User: The target is an HxlR family transcriptional regulator from Bacilli.

Target sequence: MEETPSCRVETALEILTGKWKPSILLELITHDTLRFSELKRNLPNITQKMLTAQLRELELNDIVHREIYQVVPPRVEYSLTDYGKTLIPVLNAINAWGEKHVEHLAQKDMLQDTTPTLASSTSDSF

Starting nanobody sequence: ELQLVESGGGLVQAGGSLTVSCAASGFDISRNSVGWSRQAPGKERELVAAITPFGDTKYADTVKGRFTISRDNAKNTLYLQMNSLKPEDTAMYYCAKIRSFLRREVAYWGQGTQVTVSG

A model of the two together, with the target as the first chain:
């Protein structure tokens, strides 16, 4: 496959965008090693065929590692490669900018038309 | 070589505060889920706090609101700030590298640091 000349933002976005790749990456960052069934359960409405295709693409790009354990029944696990983990600071920066952007728009709405925003926060527990 | 070295344990009065720390080497704590487990006398080791690469934190119900996990990525160091300590918090506290967050599987523990809450 020929590389896109000069600007690598487009190359990076091809890996980081789409309906499912950001969510798959987030799951593997948040939960570390996951089985296929765990990924599917945590990604509502993804089909088995779609999840398989997305994981295959990430594996081909050396972002995701697939490990097959020779046990009965066979166990397949997915995790980020060491290379794939280099995306963590990139995704963190994107998330931080997104949070600031939402806050920016909320403050703009307060200056023009104030509608109270109900605050909600919940800490996760084990 | 992967190493987790805990420090900062000690004796503290009930209601007091203590911070324990963990110096990590051999891996980057900013790219891995890491956390704290504890083992009280006669009990099994339990994971009490964890932090993901994105900085999301999770706590056991028994410590929620009293314990705060944090990290300094530049120093590759993990912290647990323990406030409002109770005698039942007495335990050996272990730094942990997490293999599976969902299954609470730990890949590696350090040697631990003793926290004793009297009173």
């Amino acid at each position: 496959m020929e590389e896109t000349p000069s600007c690598r933002v487009e190359t990076a976005l091809e890996i980081l965008t789409g309906k499912w790749k950001p969510s798959i990456l987030l799951e593997l960052i948040t939960h570390d090693t996951l089985r296929f069934s765990e990924l599917k359960r945590n990604l509502p409405n993804i089909t088995q065929k779609m999840l398989t295709a997305q994981l295959r693409e990430l594996e081909l790009n050396d972002i995701v590692h697939r490990e097959i354990y020779q046990v009965v029944p066979p166990r397949v696990e997915y995790s980020l490669t060491d290379y794939g983990k280099t995306l963590i600071p990139v995704l963190n920066a994107i998330n931080a900018w997104g949070e600031k952007h939402v806050e920016h728009l909320a403050q703009k709405d307060m200056l023009q038309d104030t509608t109270p925003t109900l605050a909600s926060s919940t800490s996760d527990s084990f | 070589e992967l190493q987790l070295v805990e420090s900062g344990g000690g004796l503290v009065q009930a209601g007091g505060s203590l911070t324990v720390s963990c110096a990590a080497s051999g891996f980057d704590i900013s790219r891995n889920s890491v956390g704290w487990s504890r083992q009280a006398p006669g009990k099994e080791r339990e994971l009490v706090a964890a932090i993901t690469p994105f900085g999301d934190t999770k706590y056991a119900d028994t410590v929620k609101g009293r314990f705060t996990i944090s990290r300094d990525n530049a120093k590759n160091t993990l912290y647990l700030q323990m406030n409002s300590l109770k005698p039942e918090d007495t335990a050996m506290y272990y730094c942990a590298k997490i293999r599976s967050f969902l299954r609470r599987e730990v890949a590696y523990w350090g040697q631990g640091t003793q926290v004793t809450v009297s009173g």

All structures and binding effects here are predictions from modelled interfaces, not measurements. What does Asn32Trp + Ile98Arg do to the nanobody?

Advisor: It is expected to reduce affinity sharply. In the starting design, our reference, CDR1 Asn32 hydrogen-bonds to target Lys85, and CDR3 Ile98 grazes target Asp32. The variant has no reliable pose, so crowding by the larger side chains is only a guess.

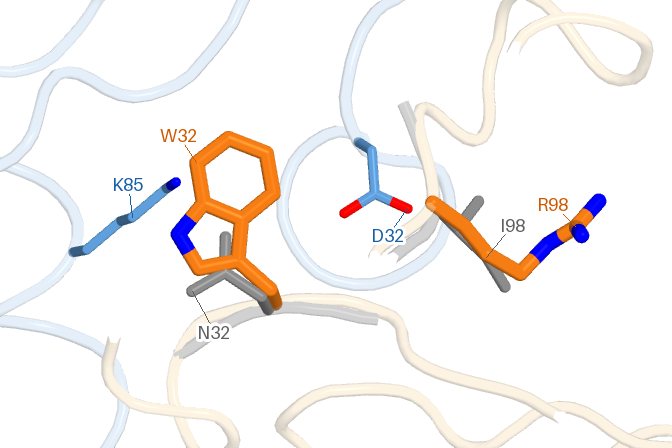
Asn32Trp + Ile98Arg overlaid on the reference pose near target Asp32 and Lys85, with old side chains gray, new ones orange and target residues blue. Dashes in these pictures mark polar contacts in a single prediction; the description keeps to bonds found in a majority of the models.

User: What about Ser33Thr + Phe101Tyr?

Advisor: Predicted affinity is about unchanged. In CDR1, threonine keeps serine's hydroxyl and its hydrogen bond to target Asp32, adding a backbone bond. In CDR3, tyrosine retains the backbone bond with target His31 but loses the packing against it.

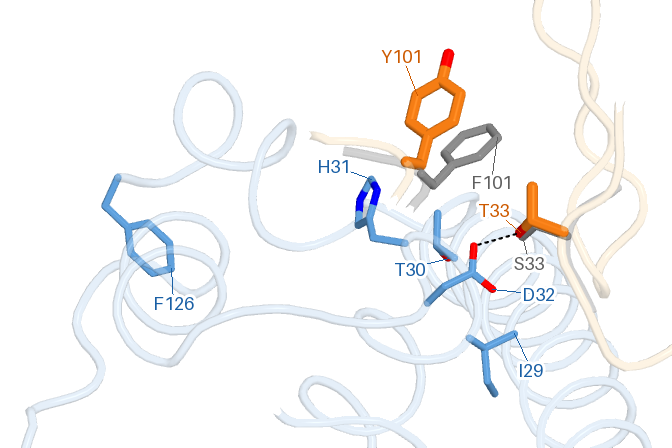
Ser33Thr + Phe101Tyr beside target His31 and Asp32.

User: And Pro53Phe + Phe101Gln?

Advisor: This variant is less likely to bind, by the model. CDR2 Pro53 normally rests against target Ile29 and Ile88. Phenylalanine may not fit there, or glutamine may pack poorly on target His31, but the new pose is uncertain.

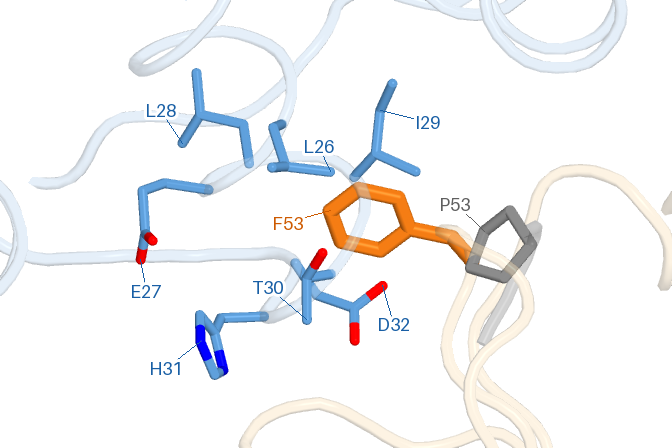
Pro53Phe overlaid on the reference pose near target Leu26 and Ile29.

User: How does Arg103His + Arg104Phe fare?

Advisor: The model finds it about as likely to bind as the reference. CDR3 Arg103 forms salt bridges with target Glu38 and Glu77, whereas histidine only hydrogen-bonds to that Glu38. Less repulsion from target Arg35 may compensate, as may a new bond from binder Phe101's backbone to target Asp32. Binder position 104 makes no steady contact either way.

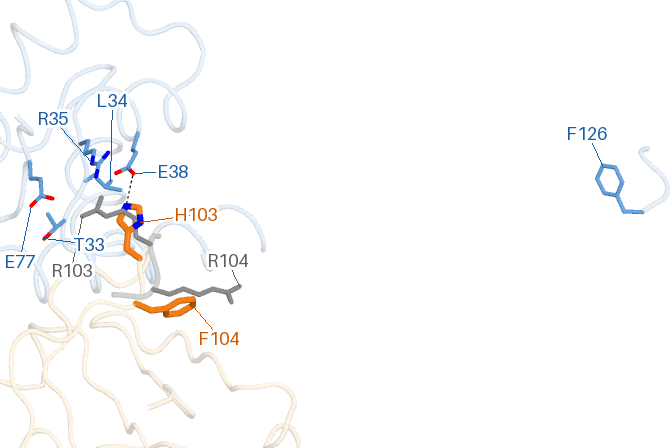
Arg103His + Arg104Phe with target Arg35, Glu38 and Glu77.

User: What happens with Ser33Lys + Phe101Tyr?

Advisor: A large reduction in affinity is expected, and no clear pose emerges. The same tyrosine is tolerated alongside Thr33, which points to the lysine. Although its charge complements target Asp32, it is probably too long to replace a small hydroxyl side chain.

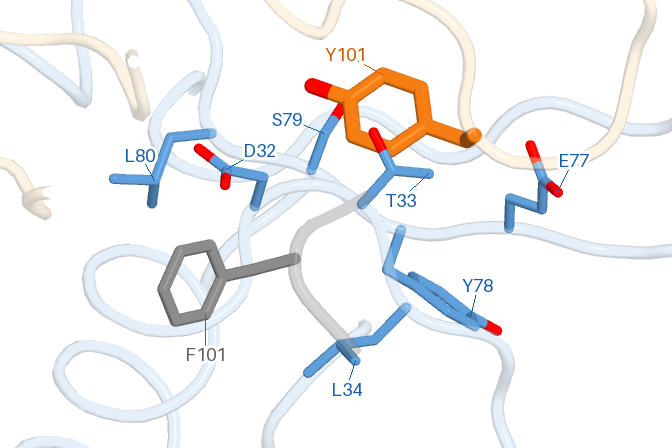
Phe101Tyr overlaid on the reference pose near target Asp32 and Thr33.

User: And Ile98Gly + Phe101Ala?

Advisor: By the model, binding becomes far less likely. Alanine removes the ring lying against target His31, and glycine may loosen CDR3. Without a dependable structure, both explanations are tentative.

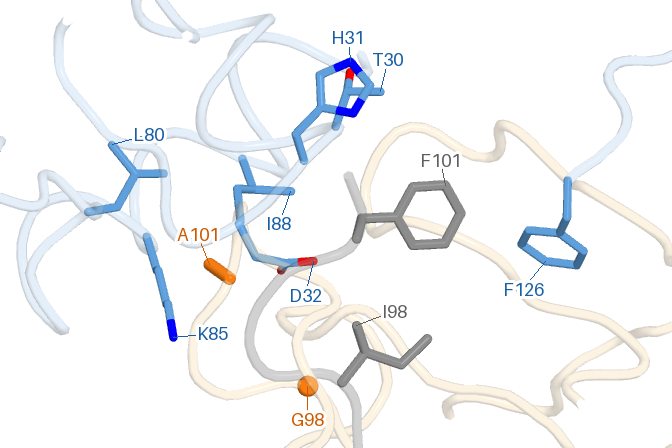
Ile98Gly + Phe101Ala superimposed on the reference near target His31 and Asp32.

User: What does Leu102Asn + Arg103Tyr do?

Advisor: The pair is expected to reduce affinity. CDR3 Leu102 packs against target Leu34 and Glu38, a role polar asparagine may fill poorly, and tyrosine cannot form arginine's salt bridges. The variant's own contacts are unresolved.

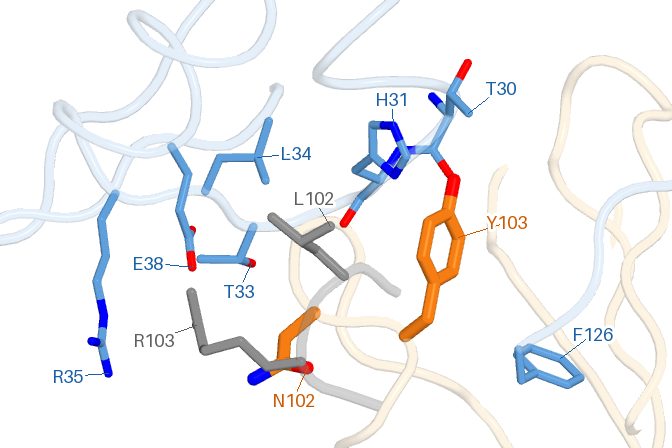
Leu102Asn + Arg103Tyr superimposed on the reference near target Leu34, Arg35 and Glu38.

User: How about Tyr59Asp + Phe101Asp?

Advisor: The model makes this variant much less likely to bind and cannot place it reliably. CDR2 Tyr59 has no steady contact in the reference, so suspicion falls on putting a charge where Phe101 meets target His31, though neither edit is isolated.

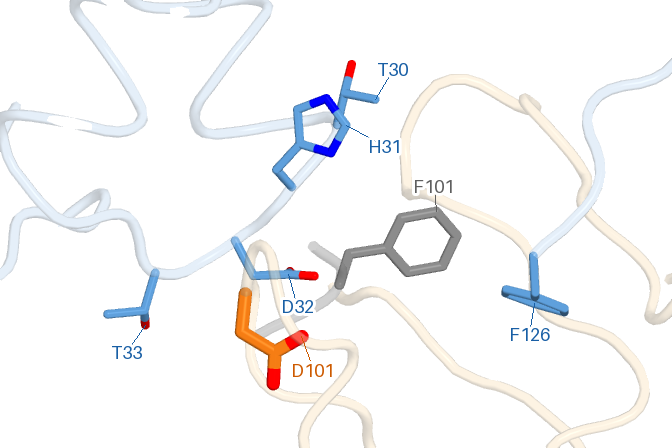
Phe101Asp laid onto the reference pose near target His31 and Asp32.

User: And Lys58Tyr + Arg99Lys?

Advisor: Expected affinity drops steeply. CDR2 Lys58 only brushes target His31, but CDR3 Arg99 hydrogen-bonds to target Thr33 and Tyr69 and forms a salt bridge with target Glu77. Lysine keeps the charge without arginine's branched hydrogen-bonding tip, which may matter, although no trustworthy pose confirms it.

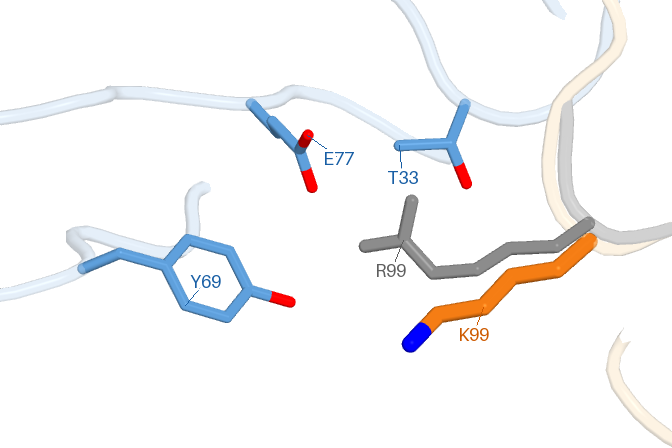
Arg99Lys laid onto the reference pose near target Thr33, Tyr69 and Glu77.

User: What comes of Phe54Arg + Arg99Glu?

Advisor: Binding is less likely, by the model, and the pose is unsettled. CDR2 Phe54 sits among target Leu26, Ile29, Ile88, Leu91 and Asn92, a mostly nonpolar helical patch that probably disfavors arginine. Binder Glu99 could also repel target Glu77.

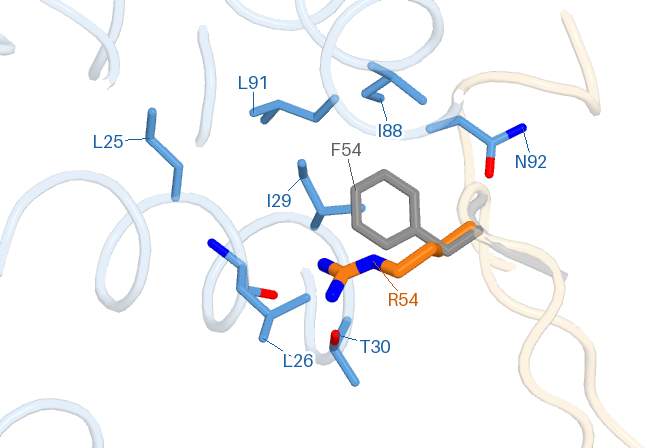
Phe54Arg overlaid on the reference pose near target Leu26, Ile29 and Ile88.

User: What about Tyr59Val + Arg104Phe?

Advisor: These edits leave expected affinity essentially level. Neither position holds a steady contact before or after, which may explain the tolerance.

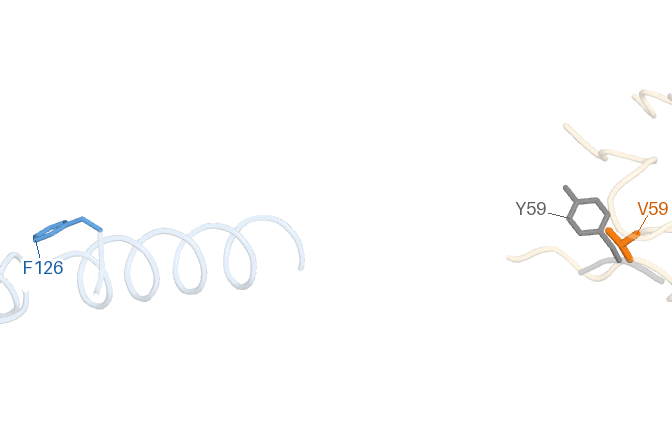
Tyr59Val with target Phe126.

User: And Arg31Lys + Phe54Trp?

Advisor: Together they are expected to reduce affinity greatly. CDR1 Arg31 lies against target Lys85 and Ile88, where lysine may pack differently, and tryptophan may be too large for Phe54's patch. No convincing pose distinguishes these possibilities.

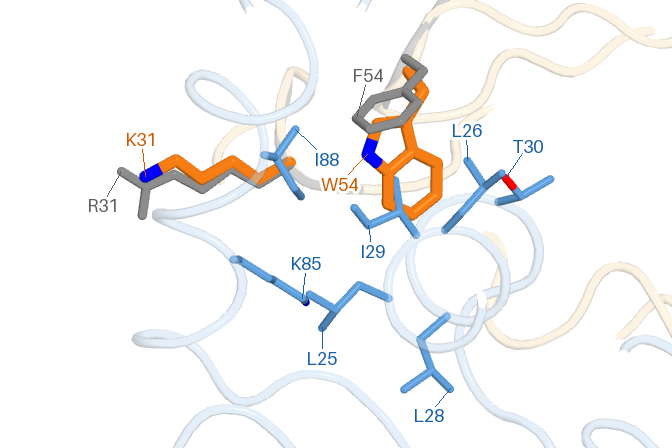
Arg31Lys + Phe54Trp superimposed on the reference near target Ile29, Lys85 and Ile88.

User: How does Pro53Tyr + Ser100Arg compare?

Advisor: It is far less likely to bind, by the model. CDR3 Ser100 hydrogen-bonds to the backbone of target Thr33. Both edits replace compact contact residues with bulky ones, suggesting crowding, but the resulting geometry is unknown.

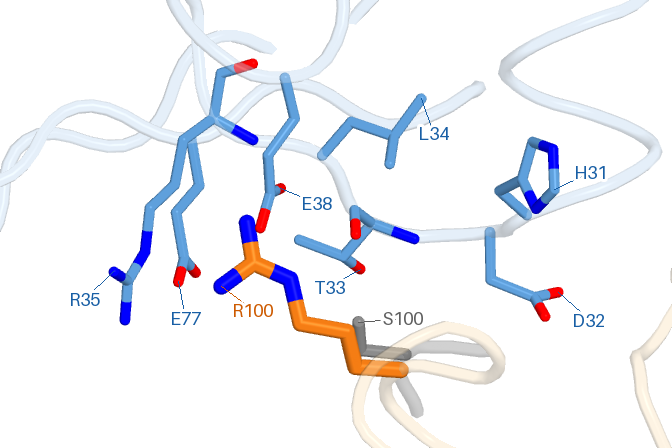
Ser100Arg laid onto the reference pose near target Thr33 and Glu38.

User: What does Ile29Phe + Phe54Met do?

Advisor: Reduced affinity is expected, with no well-defined pose. Flexible methionine may fill the nonpolar patch less well than phenylalanine. The binder's Ile29 has no steady target contact, though replacing it could reshape CDR1.

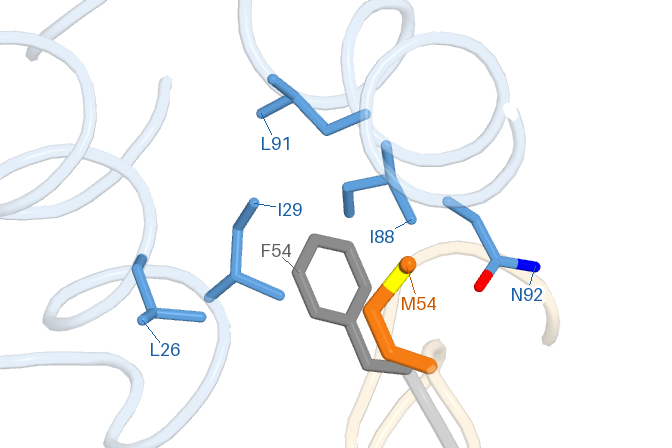
Phe54Met overlaid on the reference pose near target Leu26, Ile88 and Leu91.

User: And Leu102Phe + Arg104Lys?

Advisor: The model finds binding less likely. Since binder Arg104 has no steady contact and tolerates phenylalanine, a plausible cause is the ring at 102 fitting poorly against target Leu34 and Glu38. The pose is too uncertain to check.

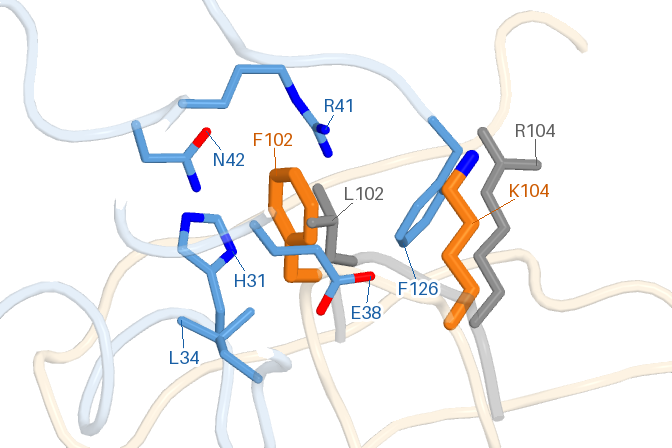
Leu102Phe + Arg104Lys superimposed on the reference near target Leu34 and Glu38.

User: What happens with Arg31Leu + Ser100Asn?

Advisor: This pair is expected to enhance affinity greatly, and the variant becomes the reference. Leu31 keeps the packing against target Ile88 and removes a positive charge near target Lys85. Asn100 preserves the bond to target Thr33's backbone and adds one to target Glu38. Either edit could drive the gain, which comes despite binder Ser33 losing its bond to target Asp32 and binder Arg99 losing one to target Thr33.

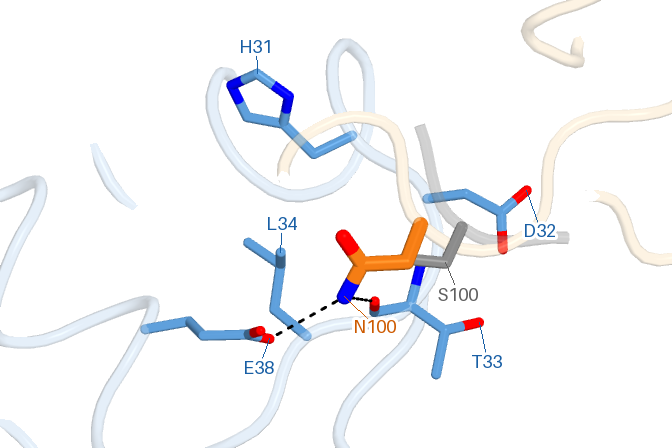
Ser100Asn with target Thr33 and Glu38.

User: What about adding Ala50Thr + Phe101Met?

Advisor: The variant is more likely to bind, by the model, and becomes the reference. CDR2 Thr50 lies against target Phe126, as alanine does. Met101 keeps the backbone bond and packing with target His31 but drops Phe101's contact with target Phe126. Binder Lys97 also comes near the like-charged target Lys85. These contacts do not explain the gain.

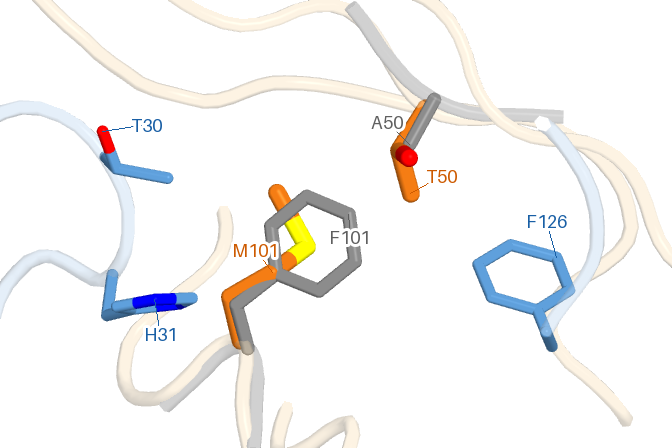
Ala50Thr + Phe101Met with target Thr30, His31 and Phe126.

User: And Leu31Tyr + Pro53Phe?

Advisor: Expected affinity falls sharply. In the current reference, Leu31 touches target Lys85 and Ile88, while Pro53 touches target Ile29 and Ile88. Two aromatic rings may overcrowd this shared surface, though the variant cannot be placed with confidence.

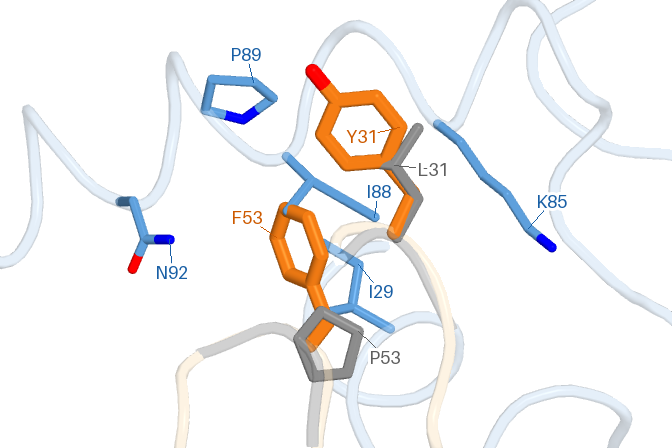
Leu31Tyr + Pro53Phe overlaid on the reference pose near target Ile29, Lys85 and Ile88.

User: Which design ranks highest overall?

Advisor: The one carrying Arg31Leu + Ala50Thr + Ser100Asn + Phe101Met. By the model, it is far more likely to bind than the start, and its interface is predicted with moderate confidence.

Its sequence: ELQLVESGGGLVQAGGSLTVSCAASGFDISLNSVGWSRQAPGKERELVATITPFGDTKYADTVKGRFTISRDNAKNTLYLQMNSLKPEDTAMYYCAKIRNMLRREVAYWGQGTQVTVSG

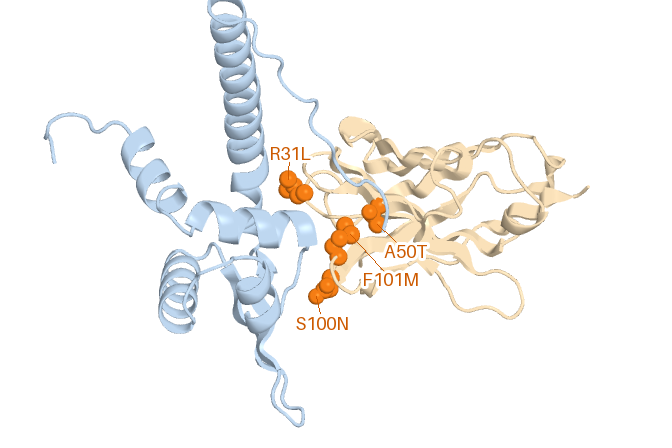
The final complex, with the target pale blue, the binder pale orange and side chains that differ from the start as orange spheres.

User: What does this target want from a binder?

Advisor: The predictions favor nonpolar side chains of fitting size against the target's helices: binder Leu31, Pro53 and Phe54 around target Ile88, and binder Leu102 between target His31, Leu34 and Glu38. In CDR3, they favor Arg99 reaching target Thr33, Tyr69 and Glu77, Asn100 bridging target Thr33 and Glu38, and Met101 against target His31. Binder Thr50 and nearby CDR2 and framework residues meet the target's tail, Asp124 to Phe126.

Binder position 33 suits a small hydroxyl side chain, while 59, 103 and 104 tolerate some change in the starting design. Because edits come in pairs, individual preferences remain inferences. The predictions argue against bulky residues at binder positions 32, 33 and 53, against alanine or aspartate at 101, and against replacing Phe54, Arg99 or Leu102.